# Side-chain substitutions in a minibinder against a Methanobacteriaceae adenylyltransferase

The target was a protein adenylyltransferase from Methanobacteriaceae, or possibly one domain of it, with the sequence: MNRELLLKVTQKLRNDERVIFAYLYGSAARGTMREDSDVDIAVFLESPENDPLLEAGISLELEQILDRSVDVRIINHAPAIFINQVLKDGILLISKDDRLRINFEVKNMNEYLDFLPIIKAYDKKRSERYGIG

The starting design was a helical minibinder of 81 residues: MRERFAEKFREGFLEAFQAGLSPEQILERLREIARATGTAEEMVEILENDPKVRRQWRHLKKALPKDLEPEELLEILEEEA

Backbone model:
Amino acid sequence: MNRELLLKVTQKLRNDERVIFAYLYGSAARGTMREDSDVDIAVFLESPENDPLLEAGISLELEQILDRSVDVRIINHAPAIFINQVLKDGILLISKDDRLRINFEVKNMNEYLDFLPIIKAYDKKRSERYGIG
Amino acid sequence: MRERFAEKFREGFLEAFQAGLSPEQILERLREIARATGTAEEMVEILENDPKVRRQWRHLKKALPKDLEPEELLEILEEEA
Repeated sequence: MNRELLLKVTQKLRNDERVIFAYLYGSAARGTMREDSDVDIAVFLESPENDPLLEAGISLELEQILDRSVDVRIINHAPAIFINQVLKDGILLISKDDRLRINFEVKNMNEYLDFLPIIKAYDKKRSERYGIG
Repeated sequence: MRERFAEKFREGFLEAFQAGLSPEQILERLREIARATGTAEEMVEILENDPKVRRQWRHLKKALPKDLEPEELLEILEEEA
């Protein structure tokens, strides 16, 4: 995604009083975006009810600005494995409360690390050849 | 009207309906979307006539204090908060 579009998205999110912090993630953040790729945006909201029309509304607003598909995900209660995927390659777009954001990131990183041994044990078991043990 | 707008709006509405948001919560979100995007007429057309959503919309309207005509919905969506 080019710098002009990134600035437009960032400014729109900064002006949205509901949004505390947000990340660009996925192919746009990695620089591997194709013409038909969605723009993936994660938002942390001040008052986060599980509200699919709120996600759709923010997505629709940003689509008007970008003239391309936008997928907004509210991450206040997203699973830690998803949050760590966002943080791995994501770009911070805005942060209105750095303490809240850092605490959120650390909490989800710790939860992911607690889950990581289970993932590694499963992957090791599947990658071992039969008869090798 | 863009296909992407209609598809994303339909999906958001249906998910909100399935999640059990109240009619008042849904109306408030519809007003917010219309205000942010300027698409009130398109939204009313979808809710009233699109076969994927109109049954759920009719059901939701019956829970409101008064039966809401399409013109009244449009006025509500175009009002400032």

The site centered on a helical stretch of the target running from P52 to Q64, together with neighboring loops. It offered exposed leucines at L53, L54 and L60, among charged residues such as R18, D51, E61 and E63. The binder met this surface with its first two helices. From helix 1, F5 rested on target L60, E15 on P52 and A16 on L53, while R4 lay against S69. Binder K8 formed a salt bridge with target E63 and a hydrogen bond to the backbone of V70. From helix 2, I26, R29, I33, A36 and T37 followed the target helix along its length, and R29 and E32 formed salt bridges with target D51 and R18, respectively.

All structures were modeled rather than measured, so every effect on binding should be read as a prediction. Each mutant was built from, and compared with, the best design up to that point, called the working design.

## 1. L30→M

Replacing L30 with methionine in binder helix 2 was predicted to impair binding. The leucine had only grazed target L53, yet the mutant could not be placed on the target with confidence. So slight a contact does not explain the result. The branched leucine may have supported the binder's own helix packing in a way that the more flexible methionine could not.

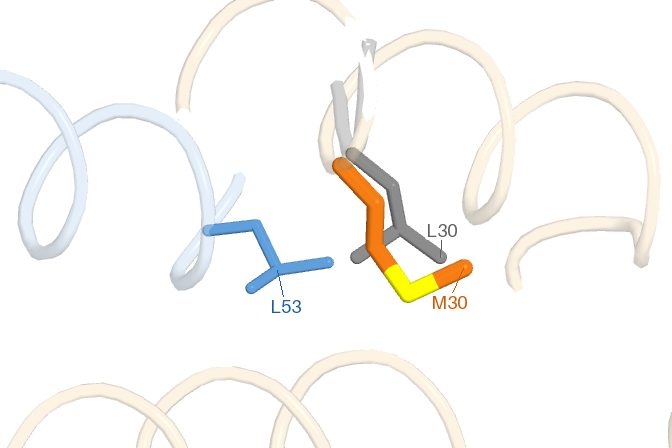
The L30→M substitution beside target L53, with the old side chain in gray, the new one in orange and target residues in blue. These views use one predicted model apiece and draw its polar contacts as dashes; some don't hold up in repeat predictions, and the text doesn't count them.

## 2. R29→T

The R29→T mutant, also altered in helix 2, underperformed in silico. The arginine had lain against target D51, L53 and L54 and formed a salt bridge with D51, whereas threonine gave no reliable model of the complex. Arginine can lay its aliphatic stem on leucines while its charged tip reaches a carboxylate. Short, neutral threonine was probably unable to fill either role.

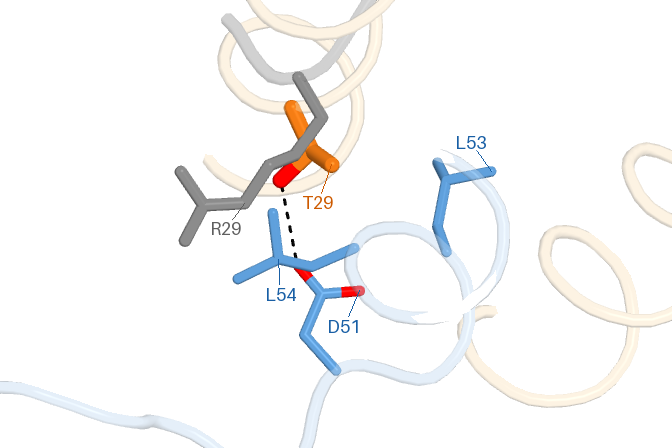
R29→T with target D51, L53 and L54.

## 3. L30→G and T37→S

Together, the helix 2 substitutions L30→G and T37→S were predicted to be very harmful. Binder L30 had been at the margin of target L53, while T37 had packed against L60, E61 and Q64 and made a backbone hydrogen bond with Q64. The mutant's position on the target was uncertain. Glycine removes a side chain and tends to destabilize helices, and serine lacks threonine's methyl group, so either or both could have been responsible.

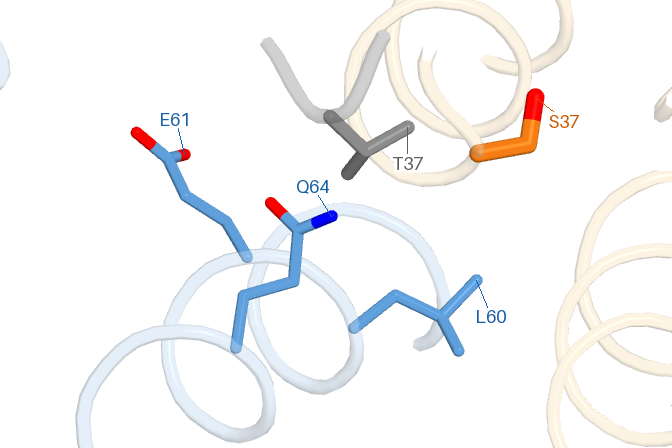
T37→S with target L60, E61 and Q64, the mutant superimposed on the earlier design's pose.

## 4. G12→A

In helix 1, G12→A was predicted to improve binding. The glycine had sat close to target P52, L53 and A56 while making little contact, and the alanine packed against L53. The added methyl group probably filled a small hydrophobic gap, and alanine's greater helix propensity may also have contributed. This mutant became the working design.

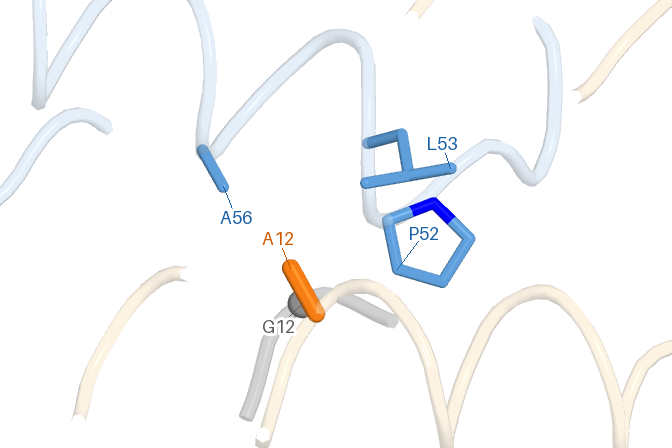
G12→A with target P52, L53 and A56.

## 5. Q25→K

Lysine in place of Q25, in helix 2, was expected to help. The glutamine had made no consistent contact with the target, whereas the lysine formed a salt bridge with E49. The target loop carrying E49 also carries D51, so a long, positive side chain plausibly complemented an acidic edge of the site. K25 joined A12 in the working design.

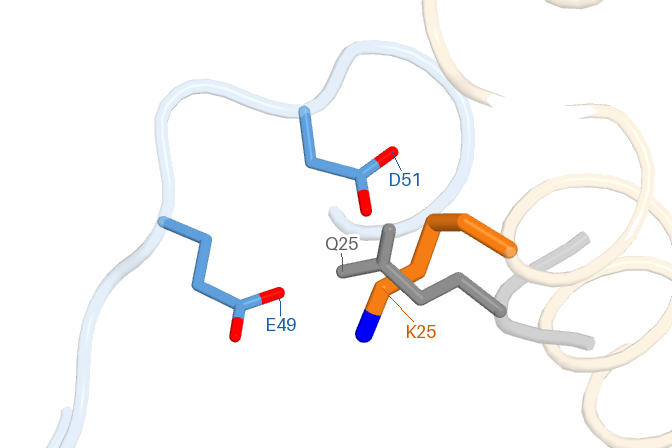
Q25→K with target E49 and D51.

## 6. R29→Y

The R29→Y mutant underperformed in silico by a wide margin. In the working design, this helix 2 arginine now paired with both E49 and D51 of the target, besides packing against D51, L53 and L54. With tyrosine, no dependable binding arrangement emerged. An aromatic ring can cover leucines, but it is rigid and carries no positive charge, which probably made it a poor partner for the acidic loop.

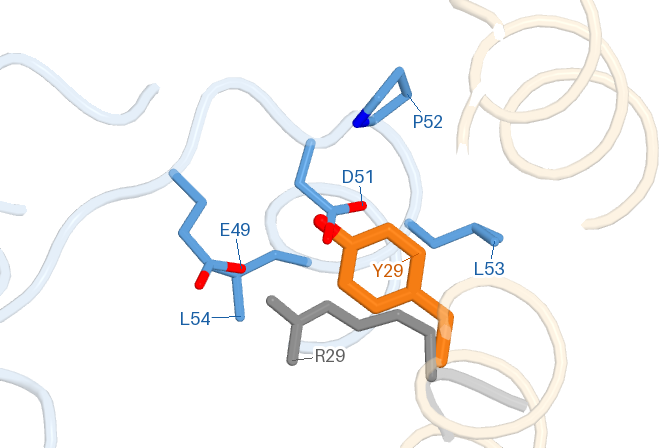
R29→Y with target E49, D51, P52, L53 and L54, the mutant overlaid on the earlier design's pose.

## 7. L21→Q

Changing L21 to glutamine, in the loop between binder helices 1 and 2, was expected to hurt considerably. The leucine had lightly brushed target N50 and D51, and the glutamine donated a hydrogen bond to D51. The contacts alone do not account for this outcome. An exposed hydrogen bond often gains little over bonding to water, and the leucine may have been needed to hold the turn between the helices in shape.

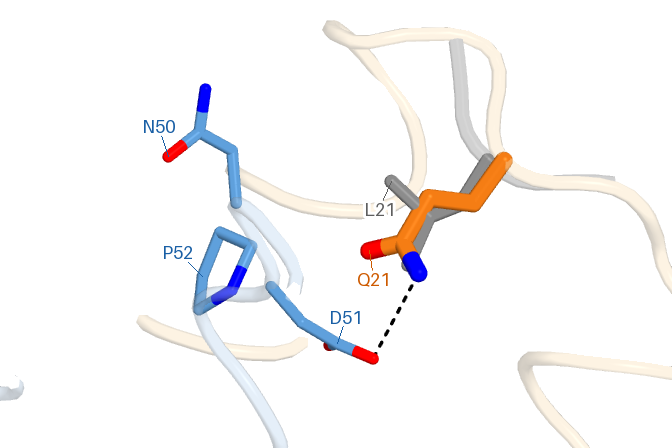
L21→Q with target N50, D51 and P52.

## 8. A16→I

A large impairment of binding was predicted for A16→I in helix 1. The alanine had packed against target L53, and the isoleucine mutant could not be confidently positioned. Binder A12, I26 and R29 also converged on L53, so space there was probably limited. A larger, β-branched side chain may have crowded this cluster despite being hydrophobic.

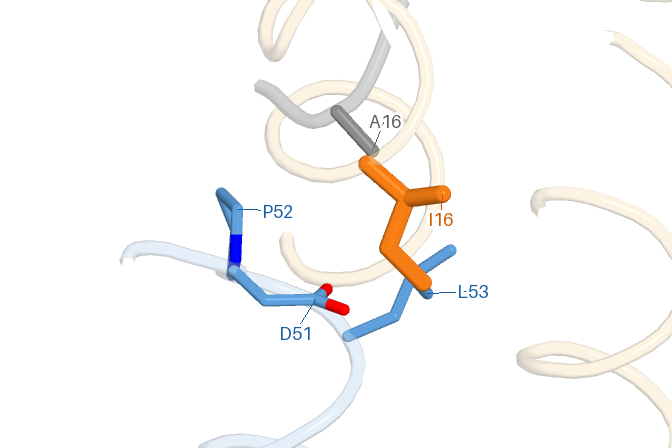
A16→I with target D51, P52 and L53, the mutant laid over the earlier design's pose.

## 9. R29→M

Methionine at position 29 of helix 2 was predicted to be very harmful. The arginine's salt bridges to target E49 and D51, and its packing on D51, L53 and L54, gave way to a complex with no well-defined arrangement. Methionine approximates the long, flexible stem of arginine but lacks its charge. Taken with the threonine and tyrosine mutants, this suggested that the position needed a positive charge able to reach the acidic loop.

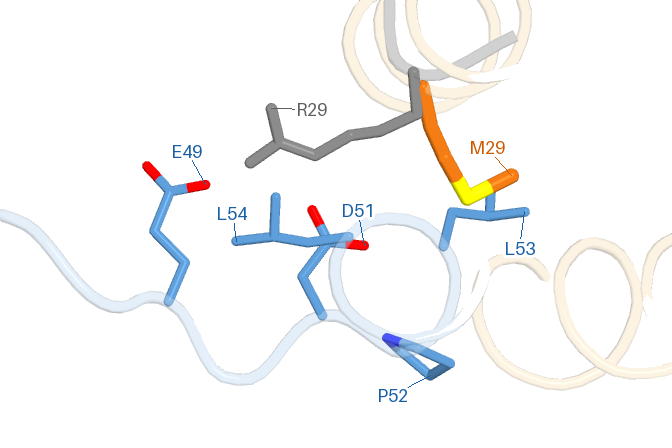
R29→M with target E49, D51, P52, L53 and L54, the mutant superimposed on the earlier design's pose.

## 10. I33→Q

The helix 2 substitution I33→Q was predicted to impair binding severely. The isoleucine had rested on target G57, and with glutamine the placement of the binder became unreliable. A glycine leaves a shallow hollow on a helix surface, here flanked by L53, A56 and L60. Isoleucine probably suited that nonpolar hollow, whereas an amide would have had to shed water with few polar partners to compensate.

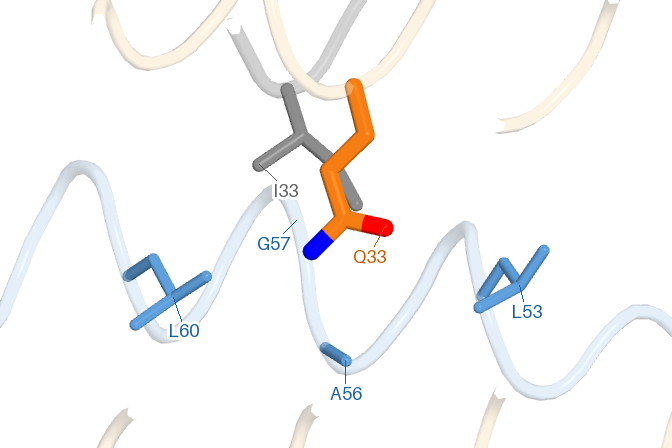
I33→Q with target L53, A56, G57 and L60.

## 11. A19→M

The A19→M mutant, altered near the end of helix 1, outperformed the working design in silico. The alanine had no persistent target contact, but the methionine reached N50 and P52. Its length and flexibility appeared to extend the interface over the nonpolar proline ring, at an edge with room for a larger residue. M19 was carried forward with A12 and K25.

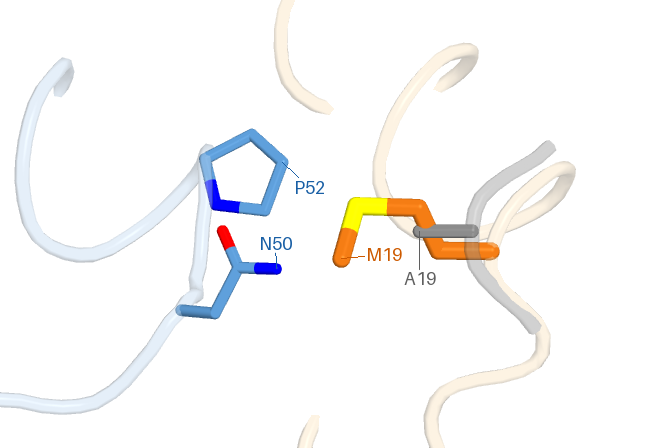
A19→M with target N50 and P52.

## 12. M1→S and E32→M

The combination of M1→S at the binder's N-terminus and E32→M in helix 2 was predicted to be helpful. Residue 1 made only glancing contact with target D67 before and after. At position 32, a salt bridge with target R18 was exchanged for packing against L54.

Other contacts shifted as well. Binder R4 gained a salt bridge with target E63, A12 came to rest on P52, and L21 settled against D51, while M19 lost its packing on N50 and T37 its packing on E61. Covering a leucine may have been worth more than an exposed ion pair, but neither substitution was tested alone, so the gain could not be assigned to one. Both entered the working design.

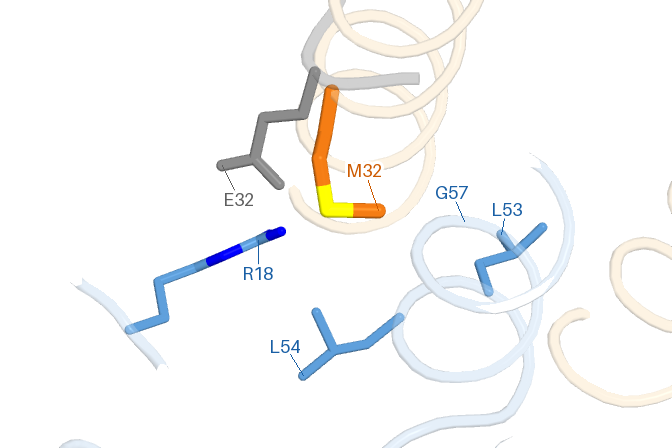
E32→M with target R18, L53, L54 and G57.

## 13. R4→E and A16→S

Introducing R4→E and A16→S together in helix 1 was expected to hurt greatly. Binder R4 had packed against target E63, R68 and S69 and formed salt bridges with E63 and D67, while A16 had rested on L53. The mutant yielded no trustworthy model of the complex. Glutamate would put a negative charge beside target carboxylates, and serine would put a hydroxyl against a leucine. Both were plausible liabilities, but their effects could not be separated.

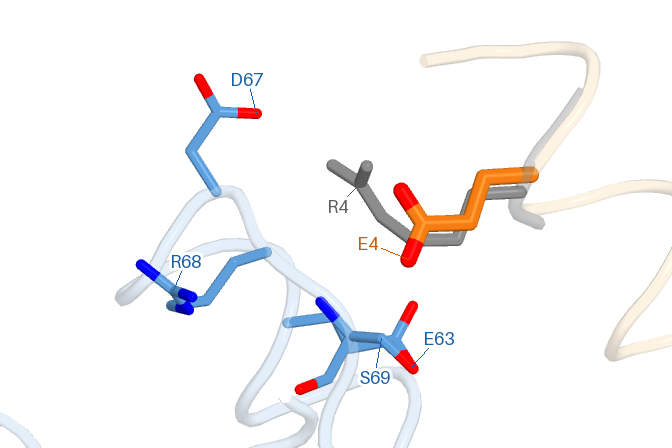
R4→E with target E63, D67, R68 and S69, the mutant overlaid on the earlier design's pose.

## 14. E69→S

In a binder loop away from the interface, E69→S was predicted to be harmless, though it offered no advantage. Neither glutamate nor serine made steady contact with the target, consistent with a position that tolerated another polar residue. The working design kept E69.

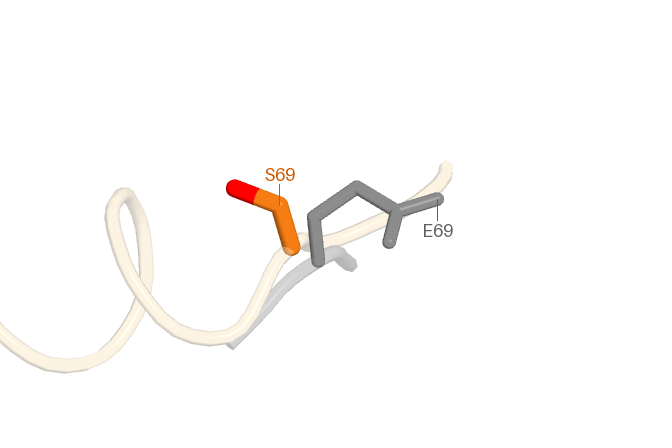
E69→S, with no target residue near enough to be drawn.

## 15. A36→G

The A36→G mutant, altered in helix 2, performed about as well as the working design in silico. The alanine had packed against target E61, whereas glycine only skimmed E61 and Q64. Neighboring binder T37 regained its packing on E61, which may have offset the loss of the methyl group. The substitution was not adopted.

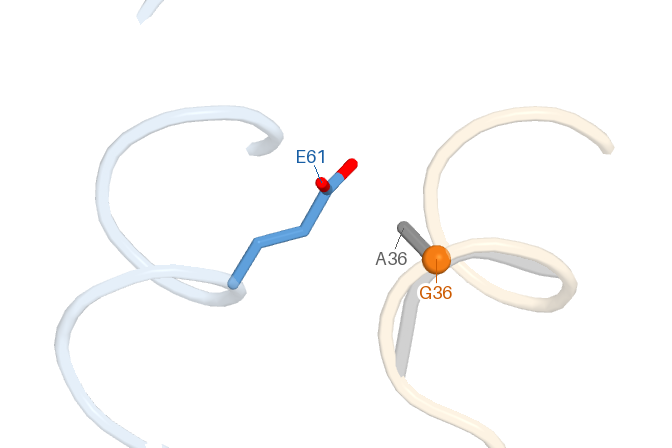
A36→G with target E61.

## 16. E79→A

Near the binder's C-terminus, the loop substitution E79→A was predicted to be harmful. Neither residue had a stable contact with the target, so the interface offered no explanation. An indirect effect on the binder's fold or charge distribution was possible, and the working design retained the glutamate.

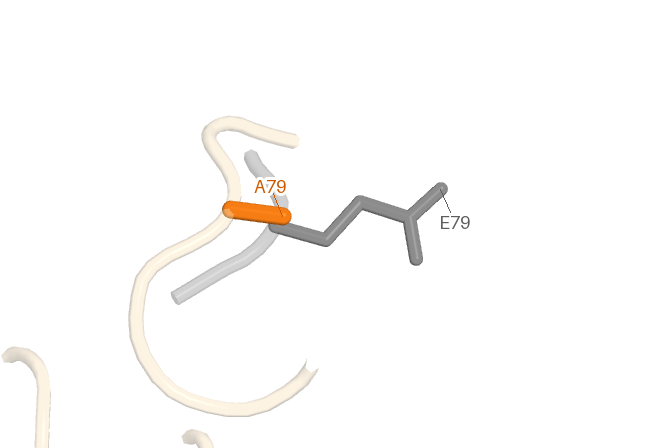
E79→A, with no target residue within drawing range.

## 17. I76→F

No appreciable change in binding was predicted for I76→F in binder helix 5. Both side chains lacked steady target contacts, and the binder apparently accommodated one hydrophobic residue in place of the other. The working design kept I76.

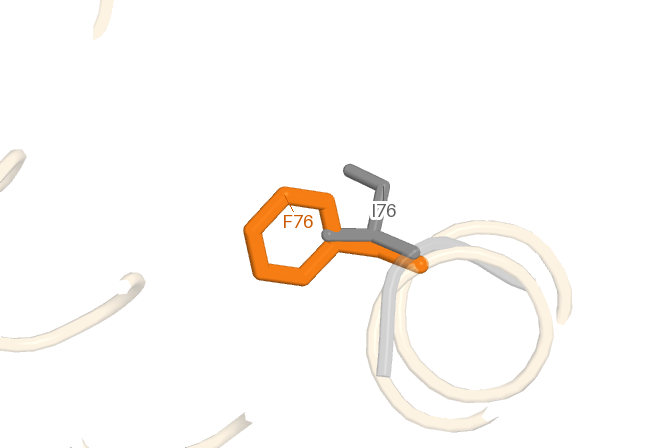
I76→F, with no target residue close enough to be shown.

## What the target favored

The best design overall was mutant 12, which carried M1→S, G12→A, A19→M, Q25→K and E32→M. It far outperformed the starting design in silico, and its interface was modeled with confidence. Its sequence was: SRERFAEKFREAFLEAFQMGLSPEKILERLRMIARATGTAEEMVEILENDPKVRRQWRHLKKALPKDLEPEELLEILEEEA

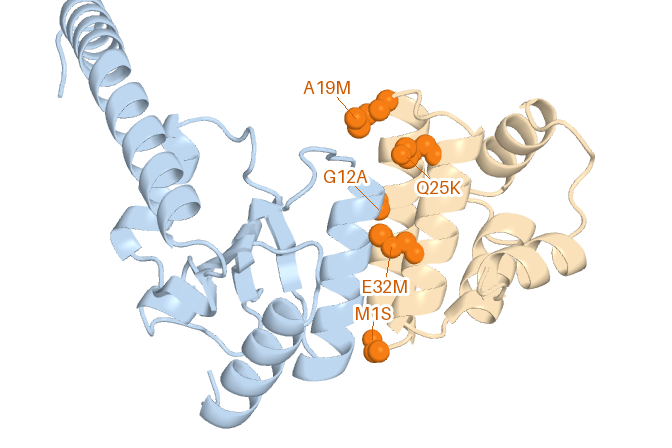
The final complex, with the target in pale blue, the binder in pale orange and the side chains that differ from the start as orange spheres.

The predictions favored a nonpolar center matched closely to the target helix. Binder A12, A16 and I26 surrounded target L53, where small side chains suited helix 1: alanine was preferred to glycine at position 12 and to isoleucine at position 16. Hydrophobic I33 covered target G57, and F5 and T37 lay against L60. At the margins, M19 reached target P52 and M32 reached L54, although M32 was only evaluated alongside another substitution.

Around that center, the models favored long, positive side chains facing the target's acidic residues. At one end, binder K25 paired with E49, and R29 with both E49 and D51. At the other, R4 paired with E63 and D67, while K8 engaged E63 and the backbone of V70. The evidence was strongest for R29, since every replacement tried was predicted to impair binding. R4 was changed only as part of a pair, and K8 was never varied.

The predictions argued against removing the charge at position 29, adding bulk at 16, or placing a polar amide at 21 or 33. They also favored keeping L30 and E79, for reasons that target contacts did not reveal. Overall, the designs predicted to bind best combined snug hydrophobic packing along the target helix with positive charge at both ends of the site.